Q: How does a nanobody grip a surface where hydrophobic side chains lie among charges and exposed backbone? The target is a DUF600 domain-containing protein from Rhodobacterales.

Target sequence: MASINNLIQAIVDNEEEFANEWVSFSAIFGIDTKGRPESSNGYLYTHDDYIAIAPDFFAFEDDVAAYLKDIYGNDKLPIKMLVQFDRLSGRYKTEFEDKDDSRWRVRPADINGYIEELRPKFDQ

Starting nanobody: EVQLVESGGGLVQAGGSLRLFCAASGFTVSSYNMAWLRQAPGKRREWVALINSDGFILYADSVKDRFTISRDNAKNTVSLQMNSLKPEDTAIYFCARRISEDDILWGQGTQVTVSS

This is the structural model for those sequences.
């Protein structure tokens, strides 16, 4: 609880797009063998639209590492992590990828590939 | 009769502190995503802090480390402790229960004025 709360707060603190009105986000981090973020991409969703984002993970790499330590301890780390948060419900979810480096890859030429797939949706 | 009533607002000098209270009736605050928002003169209402049913807390960057949201389940209240107040914190502060995009319960608001 505390480590994921710290991570989500840090994501929100360190991206200027969150200074505007927003509803939810999805942030994807590539993870190195030491549990540090080495890449990021994702989407910020507004009421009517979306914005592609690349969270500045250099500002909060310790928060990422702390969260992964809480989840994985000394076990083999994932290669990617998805963090989702919805400000309307206050709910969050994380998901991990162990093997497929192409999962959640968003290229500049094809940013539409994950827009609706990654929109945060929480069960009833 | 579901309602929210804010209190604790007032006039305070810059650097001072205030504690706002939000009393809920007709529902249990610990079961919902509860939030504080504020509206300064001539500006849009902006989000300040939230606390969800699991105890997850999030702050707007402009108030982080100065404001603390908390919940008292026995009194069925949500509070906002505001420290190191600045003139730009001057606003009407609203408590809200947020269920969905179209289902938000608002209080009447309480005025906070921070003088320089």
């Amino acid at each position: 609880m505390a480590s994921i709360n710290n991570l989500i707060q840090a994501i929100v603190d360190n991206e200027e797009e969150f200074a505007n009105e927003w509803v939810s986000f999805s942030a994807i981090f590539g993870i190195d063998t030491k549990g540090r973020p080495e890449s990021s991409n994702g989407y910020l969703y507004t009421h009517d639209d979306y914005i592609a984002i690349a969270p500045d993970f250099f500002a909060f790499e310790d928060d990422v590492a702390a969260y992964l330590k809480d989840i994985y301890g000394n076990d083999k780390l994932p290669i990617k992590m998805l963090v989702q948060f919805d400000r309307l419900s206050g709910r969050y979810k994380t998901e991990f990828e162990d093997k497929d480096d192409s999962r959640w890859r968003v290229r500049p030429a094809d940013i539409n590939g994950y827009i609706e797939e990654l929109r945060p949706k929480f069960d009833q | 009769e579901v309602q929210l009533v804010e209190s604790g607002g007032g006039l305070v000098q810059a650097g001072g502190s205030l504690r706002l209270f939000c009393a809920a009736s007709g529902f249990t605050v610990s079961s919902y995503n509860m939030a504080w928002l504020r509206q300064a003169p001539g500006k849009r209402r902006e989000w300040v802090a939230l606390i969800n049913s699991d105890g997850f807390i999030l702050y707007a960057d402009s108030v982080k480390d100065r404001f603390t949201i908390s919940r008292d389940n026995a009194k069925n209240t949500v509070s906002l402790q505001m420290n190191s107040l600045k003139p730009e914190d001057t606003a009407i502060y609203f408590c809200a229960r947020r269920i969905s995009e179209d289902d938000i319960l608002w209080g009447q608001g309480t005025q906070v004025t921070v003088s320089s």

A: It has to cover nonpolar groups while giving polar ones partners. Here the site spans a target helix bearing N5, I8, Q9, V12 and D13, strand residues such as F85, and a turn around R87 and L88. All structures and effects are computed, and none has been confirmed by experiment. Numbering is sequential along each chain, without an antibody scheme. Each round is compared with the parent, the best design so far, which is replaced only when a variant beats it.

Q: What do N52Q and F56W, both in the binder's CDR2, do?

A: Predicted binding is greatly reduced, and no reliable complex emerges. In the parent, N52 hydrogen-bonds to the backbone of target G90, while F56 rests against target N5, I8, F85 and Y92. Both replacements are larger and may crowd their sites.

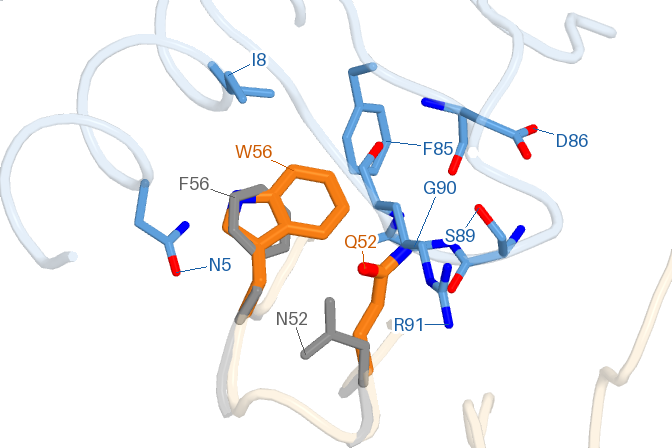
F56W and N52Q overlaid on the parent's pose near target N5, I8, F85 and G90, with old side chains gray, new ones orange and target residues blue. These views use one predicted model apiece and draw its polar contacts as dashes; the discussion ignores those that don't recur across predictions.

Q: And F56W with N33Y, in CDR1?

A: Again predicted binding is sharply reduced, leaving the placement uncertain. Binder N33 normally hydrogen-bonds to the backbone of target R87 and L88 and touches S89. Tyrosine probably cannot reproduce that short polar reach, although F56W could also be responsible.

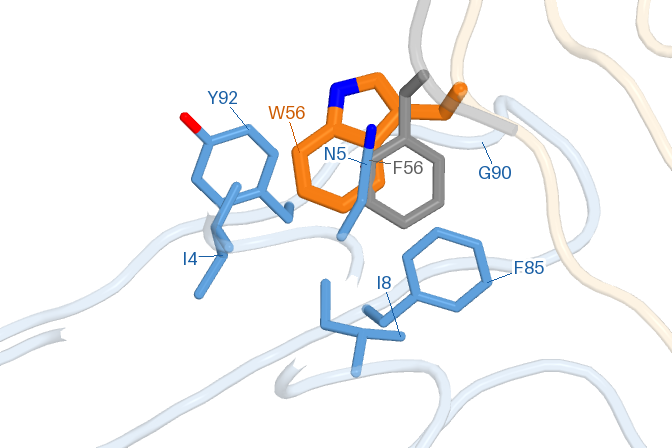
F56W beside target N5, I8, F85 and Y92.

Q: What about L50Y and F56S, in CDR2?

A: They leave predicted binding much reduced, with no dependable pose. Binder L50 lies against target R87, where tyrosine would need more room. Serine at 56 would strip away the ring covering target I8 and F85.

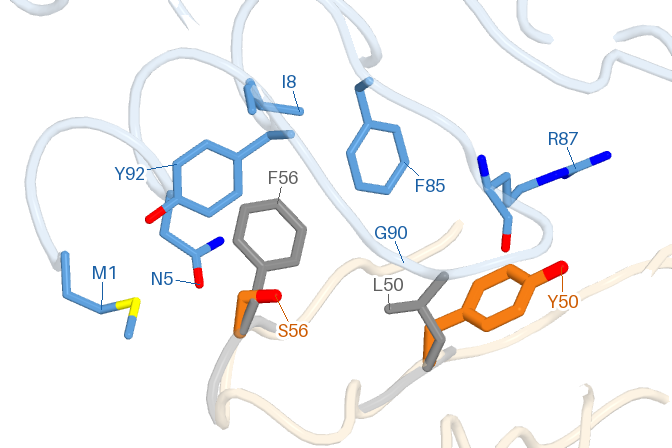
F56S and L50Y overlaid on the parent's pose near target I8, F85, R87 and Y92.

Q: How do G55Y and L58V fare in the same loop?

A: Predicted binding is heavily reduced, and the model cannot settle on a complex. Binder G55 only grazes target N5, but L58 nestles among target I8, Q9, V12, W22 and F85. Valine may be too short to fill that patch, and replacing glycine may strain the loop.

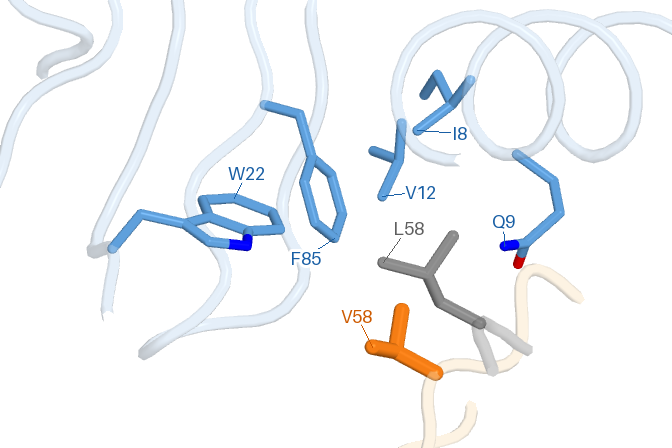
L58V among target I8, Q9, V12, W22 and F85.

Q: What happens with N52I and G55S?

A: Predicted binding is greatly reduced, with no trustworthy pose. Isoleucine lacks the amide that binder N52 offers to the backbone of target G90. Serine is small, but it still restricts a backbone that glycine leaves flexible, so either substitution could matter.

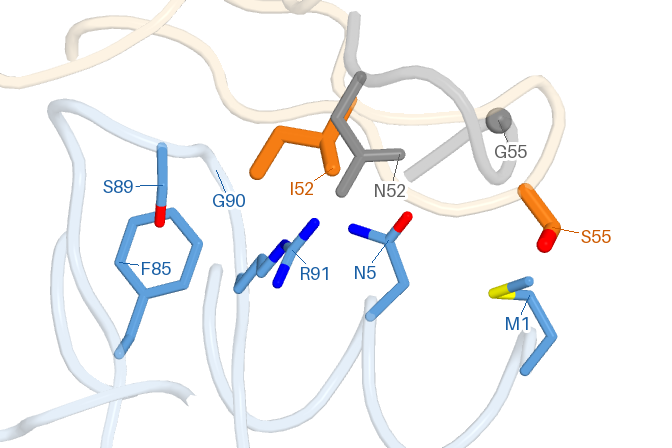
N52I and G55S overlaid on the parent's pose near target N5, S89, G90 and R91.

Q: Suppose the binder takes L50Q and L58Y?

A: Its predicted binding is strongly reduced, and its position becomes uncertain. Both leucines provide nonpolar contact, L50 with target R87 and L58 with the patch around target V12 and W22. The replacements may bury polar groups without partners.

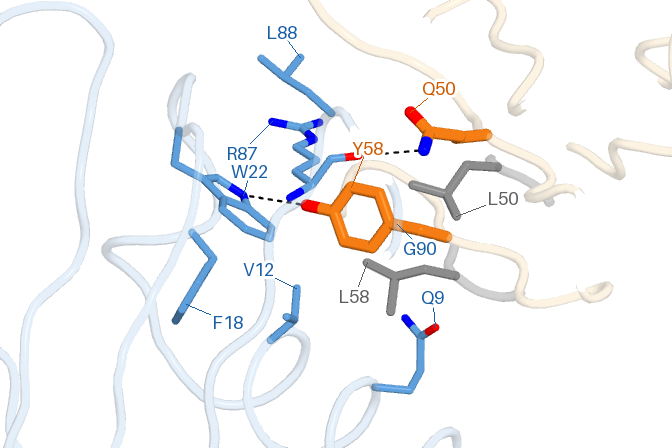
L58Y and L50Q near target Q9, V12, W22 and R87.

Q: And F56S together with Y59L, also in CDR2?

A: Predicted binding is much reduced, without a reliable complex. Binder Y59 hydrogen-bonds to target Q9 through its backbone, which leucine could also do. Losing the F56 ring from target I8, F85 and Y92 is the more obvious suspect, but this pair cannot settle that.

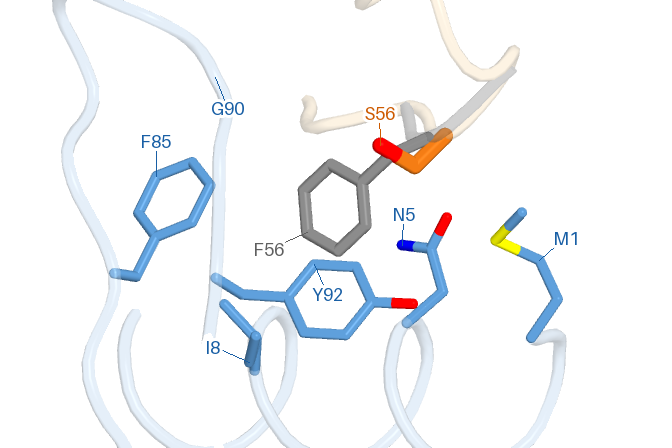
F56S overlaid on the parent's pose beside target N5, I8, F85 and Y92.

Q: What comes of S53D and I57T, in CDR2?

A: Predicted binding is improved, and this variant becomes the parent. Binder S53 has no steady contact, whereas D53 forms a salt bridge with target R91, and the neighboring binder D54 now forms one too. T57 keeps the backbone hydrogen bond that I57 makes to target N5. The new charge pairing plausibly explains the gain, though threonine may contribute.

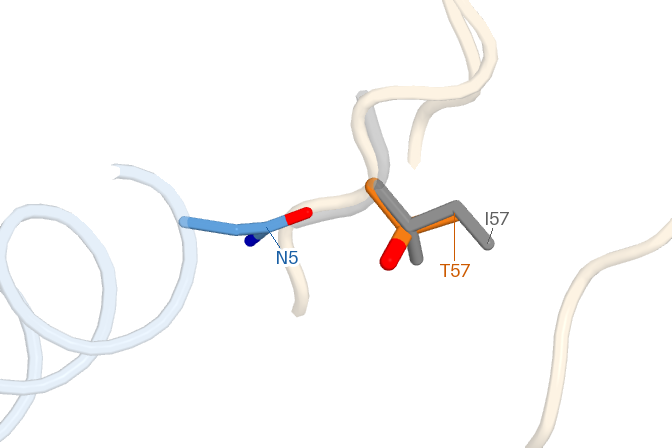
I57T beside target N5.

Q: What about S31D in CDR1 and R98F in CDR3?

A: Predicted binding is greatly improved, so both join D53 and T57 in the parent. Binder position 31 has no steady target contact before or after. F98 lies against target L88 as R98 does, and binder D61 gains contact with target D13.

An aromatic ring should suit leucine better than a charged side chain does. R98 also sits near target R87 in the starting model, so removing it may ease repulsion. The share owed to S31D is unknown.

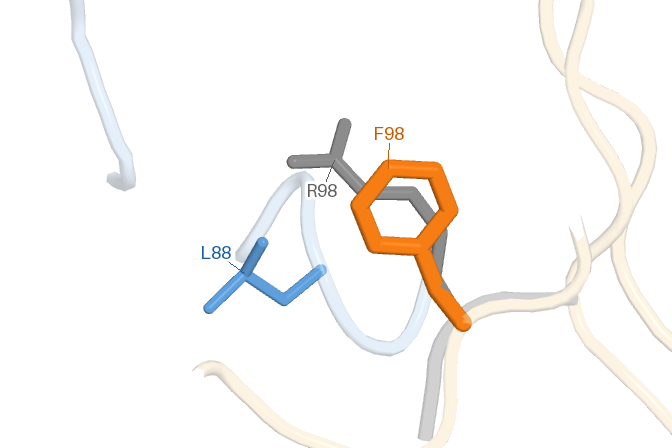
R98F beside target L88.

Q: How does the binder respond to N52L with E101P, in CDR3?

A: Predicted binding is sharply reduced, and no convincing pose remains. In the parent, E101 hydrogen-bonds to target H47 and touches both H47 and L88, while N52 bonds to target G90. Neither new side chain can make those hydrogen bonds.

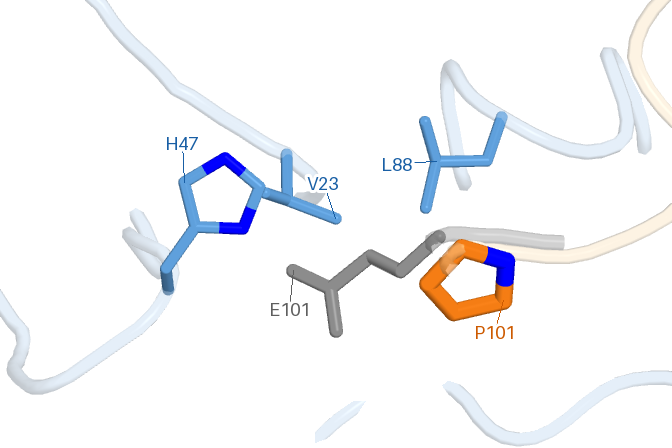
E101P overlaid on the parent's pose near target V23, H47 and L88.

Q: And L50Y with N52H?

A: This pair leaves predicted binding greatly reduced and the complex unresolved. It puts rings in place of the leucine against target R87 and the asparagine against target G90. Histidine can hydrogen-bond, but perhaps not with the geometry this turn requires.

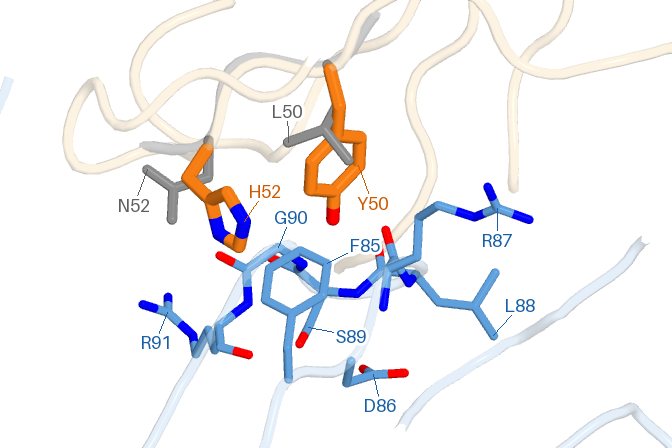
L50Y and N52H overlaid on the parent's pose near target F85, R87, S89 and G90.

Q: What do D54T and Y59L do?

A: Predicted binding is much reduced, although the complex still forms in the model. Binder T54 merely brushes target R91, giving up the aspartate's salt bridge. L59 keeps the backbone hydrogen bond to target Q9 but loses the packing that tyrosine has there in the parent. Binder L50 gains contact with target F85, which apparently cannot make up the difference.

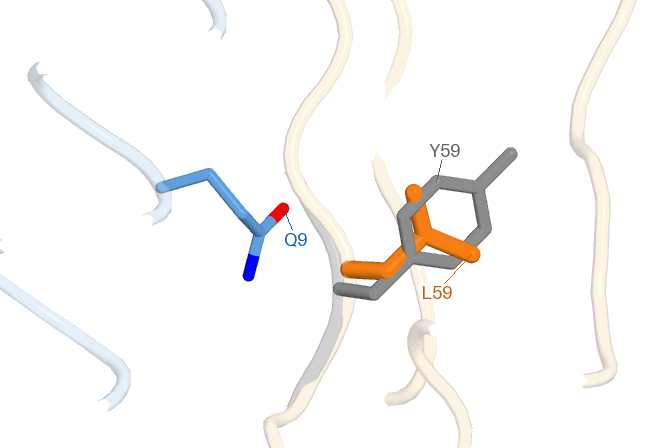
Y59L beside target Q9.

Q: What about D31E and N52L?

A: Predicted binding is heavily reduced, with no reliable placement. Binder D31 has no steady target contact, and glutamate keeps its charge. Suspicion therefore falls on N52L, which removes the hydrogen bond to target G90.

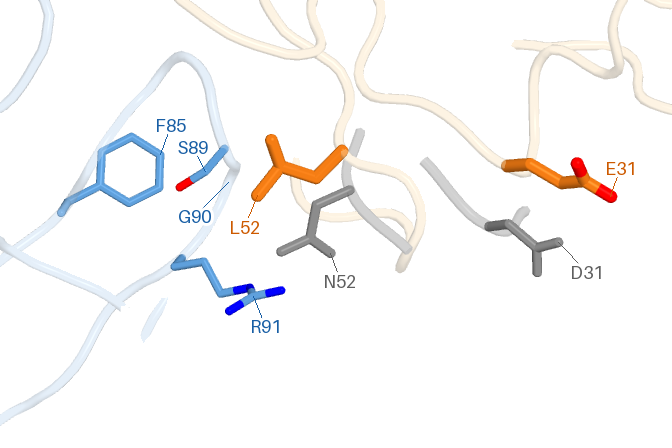
N52L and D31E, with target F85, S89, G90 and R91.

Q: And T57I, restoring the original residue, along with E101P?

A: Predicted binding is reduced, though less severely. Binder I57 retains the backbone bond to target N5. P101 still touches target L88 but loses both the hydrogen bond and the packing with H47, a plausible cause of the decline. Since proline allows a pose here, N52L looks the likelier reason the pose disappears when those two are paired.

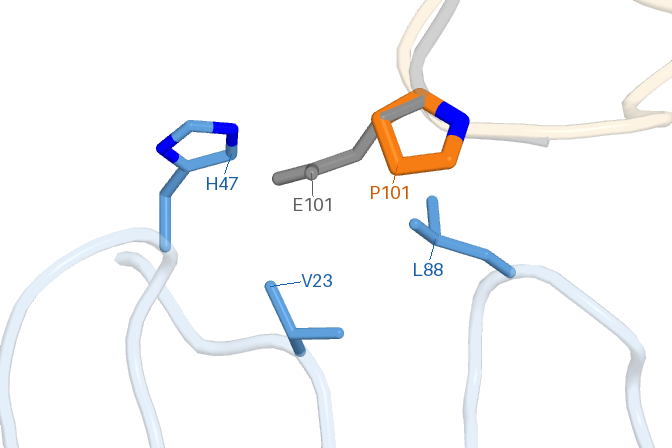
E101P near target V23, H47 and L88.

Q: How do D54E and L58F compare with the parent?

A: Their predicted binding is plainly reduced. Binder E54 keeps the salt bridge to target R91, and F58 touches the same target residues as leucine: I8, Q9, V12, W22 and F85. Binder K64 loses its packing against target D13. The larger side chains may shift the fit, but the contacts do not clearly explain the loss.

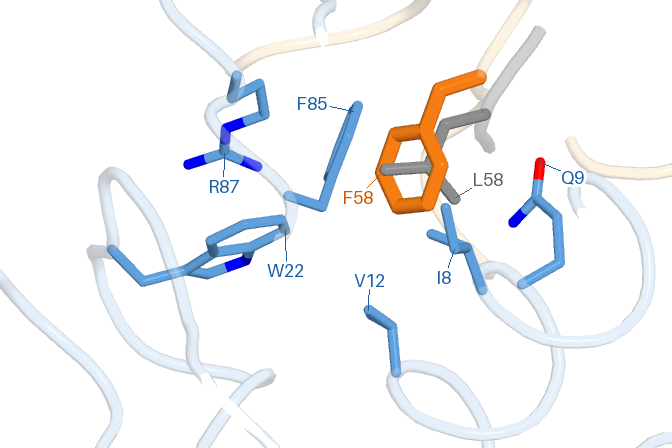
L58F among target I8, Q9, V12, W22 and F85.

Q: What follows from N52H and Y59Q?

A: Predicted binding is greatly reduced, and the pose is no longer dependable. Histidine again replaces the compact amide at target G90, while glutamine removes the ring lying against target Q9. Either could disturb how CDR2 sits.

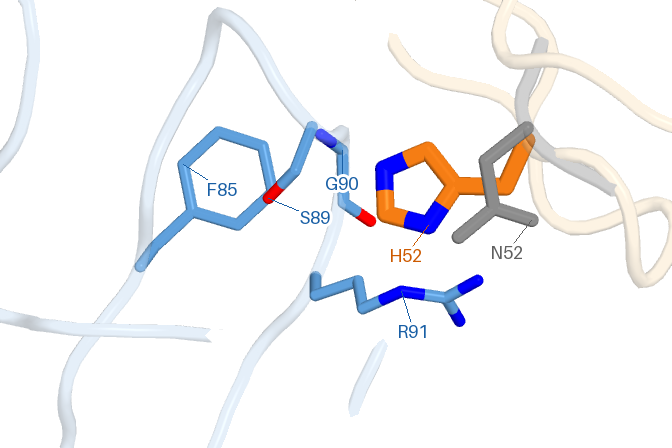
N52H overlaid on the parent's pose near target F85, S89, G90 and R91.

Q: And N52I with L58M?

A: Predicted binding is strongly reduced, without a settled complex. Methionine remains hydrophobic, as the patch around target V12 and W22 would seem to need, but it is more flexible than leucine. Isoleucine forfeits the hydrogen bond to target G90, so methionine cannot be judged separately.

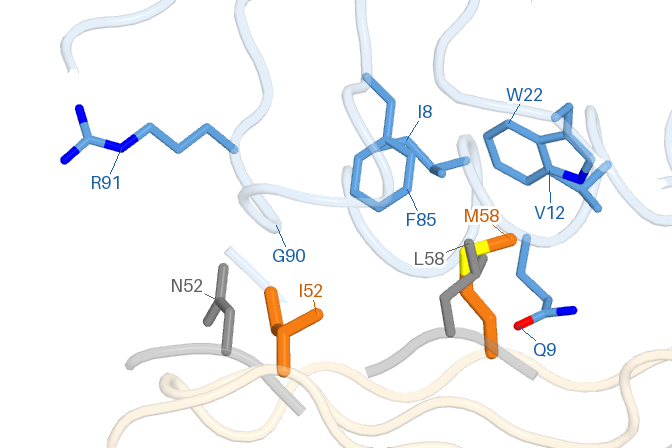
L58M and N52I near target V12, W22, F85 and G90.

Q: What about F56H and F98W?

A: With these, predicted binding is much reduced and no credible pose appears. Histidine brings a smaller, more polar ring to target I8, F85 and Y92, and tryptophan brings a bulkier one to target L88. Aromatic character alone does not seem sufficient.

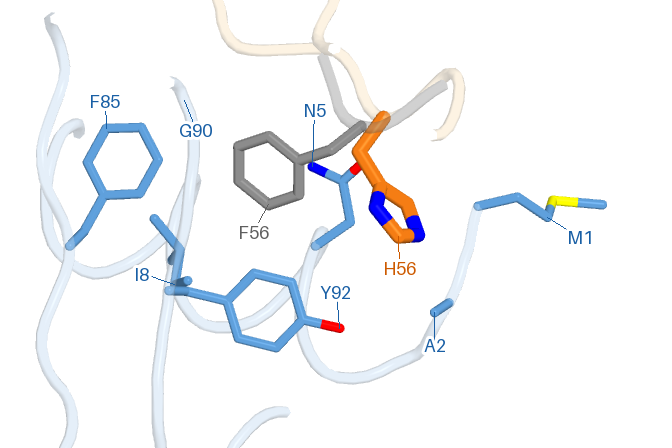
F56H overlaid on the parent's pose beside target N5, I8, F85 and Y92.

Q: And D54Y with F56Y?

A: Predicted binding is sharply reduced, with the binder's placement uncertain. Tyrosine at 54 cannot form the salt bridge to target R91. At 56 it adds a hydroxyl that may not fit the largely nonpolar site around target I8 and F85.

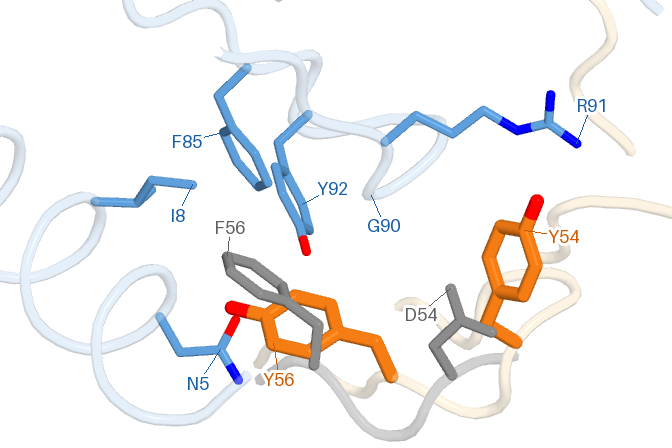
F56Y and D54Y near target I8, F85, R91 and Y92.

Q: Which design comes out best overall?

A: The one carrying S31D, S53D, I57T and R98F. Its predicted binding is greatly improved over the start, and its interface is modelled with confidence.

Final nanobody: EVQLVESGGGLVQAGGSLRLFCAASGFTVSDYNMAWLRQAPGKRREWVALINDDGFTLYADSVKDRFTISRDNAKNTVSLQMNSLKPEDTAIYFCARFISEDDILWGQGTQVTVSS

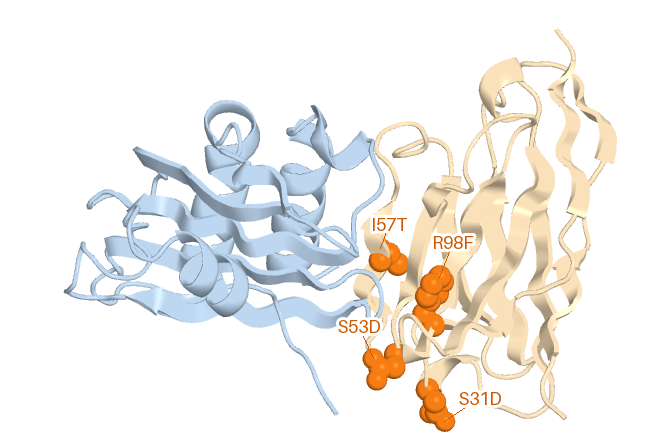
The whole final complex, with the target pale blue, the binder pale orange and side chains that differ from the start shown as orange spheres.

Q: So what does this target want from a binder?

A: The predictions favor a CDR2 with F56 and L58 on the hydrophobic surface around target I8, V12, W22 and F85, and the small amide of N52 at the backbone of target G90. They favor aspartates at binder 53 and 54 for target R91, phenylalanine at 98 for target L88, and a hydrogen-bonding glutamate at 101 for target H47.

Around these, binder N33 bonds to the backbone of the target's turn, and binder W47 and L50 lie against target R87. Binder T57 and Y59 make backbone hydrogen bonds to target N5 and Q9. Framework residues R44 and K64 form salt bridges with target E21 and D13.

The predictions argue against changing the size or polarity of binder 52, 56 or 58, giving up the acid at 54, or putting a positive charge near target R87. Because every substitution comes paired with another, these preferences are inferences, firmest at 52 and 56, where every variant tried loses a reliable pose.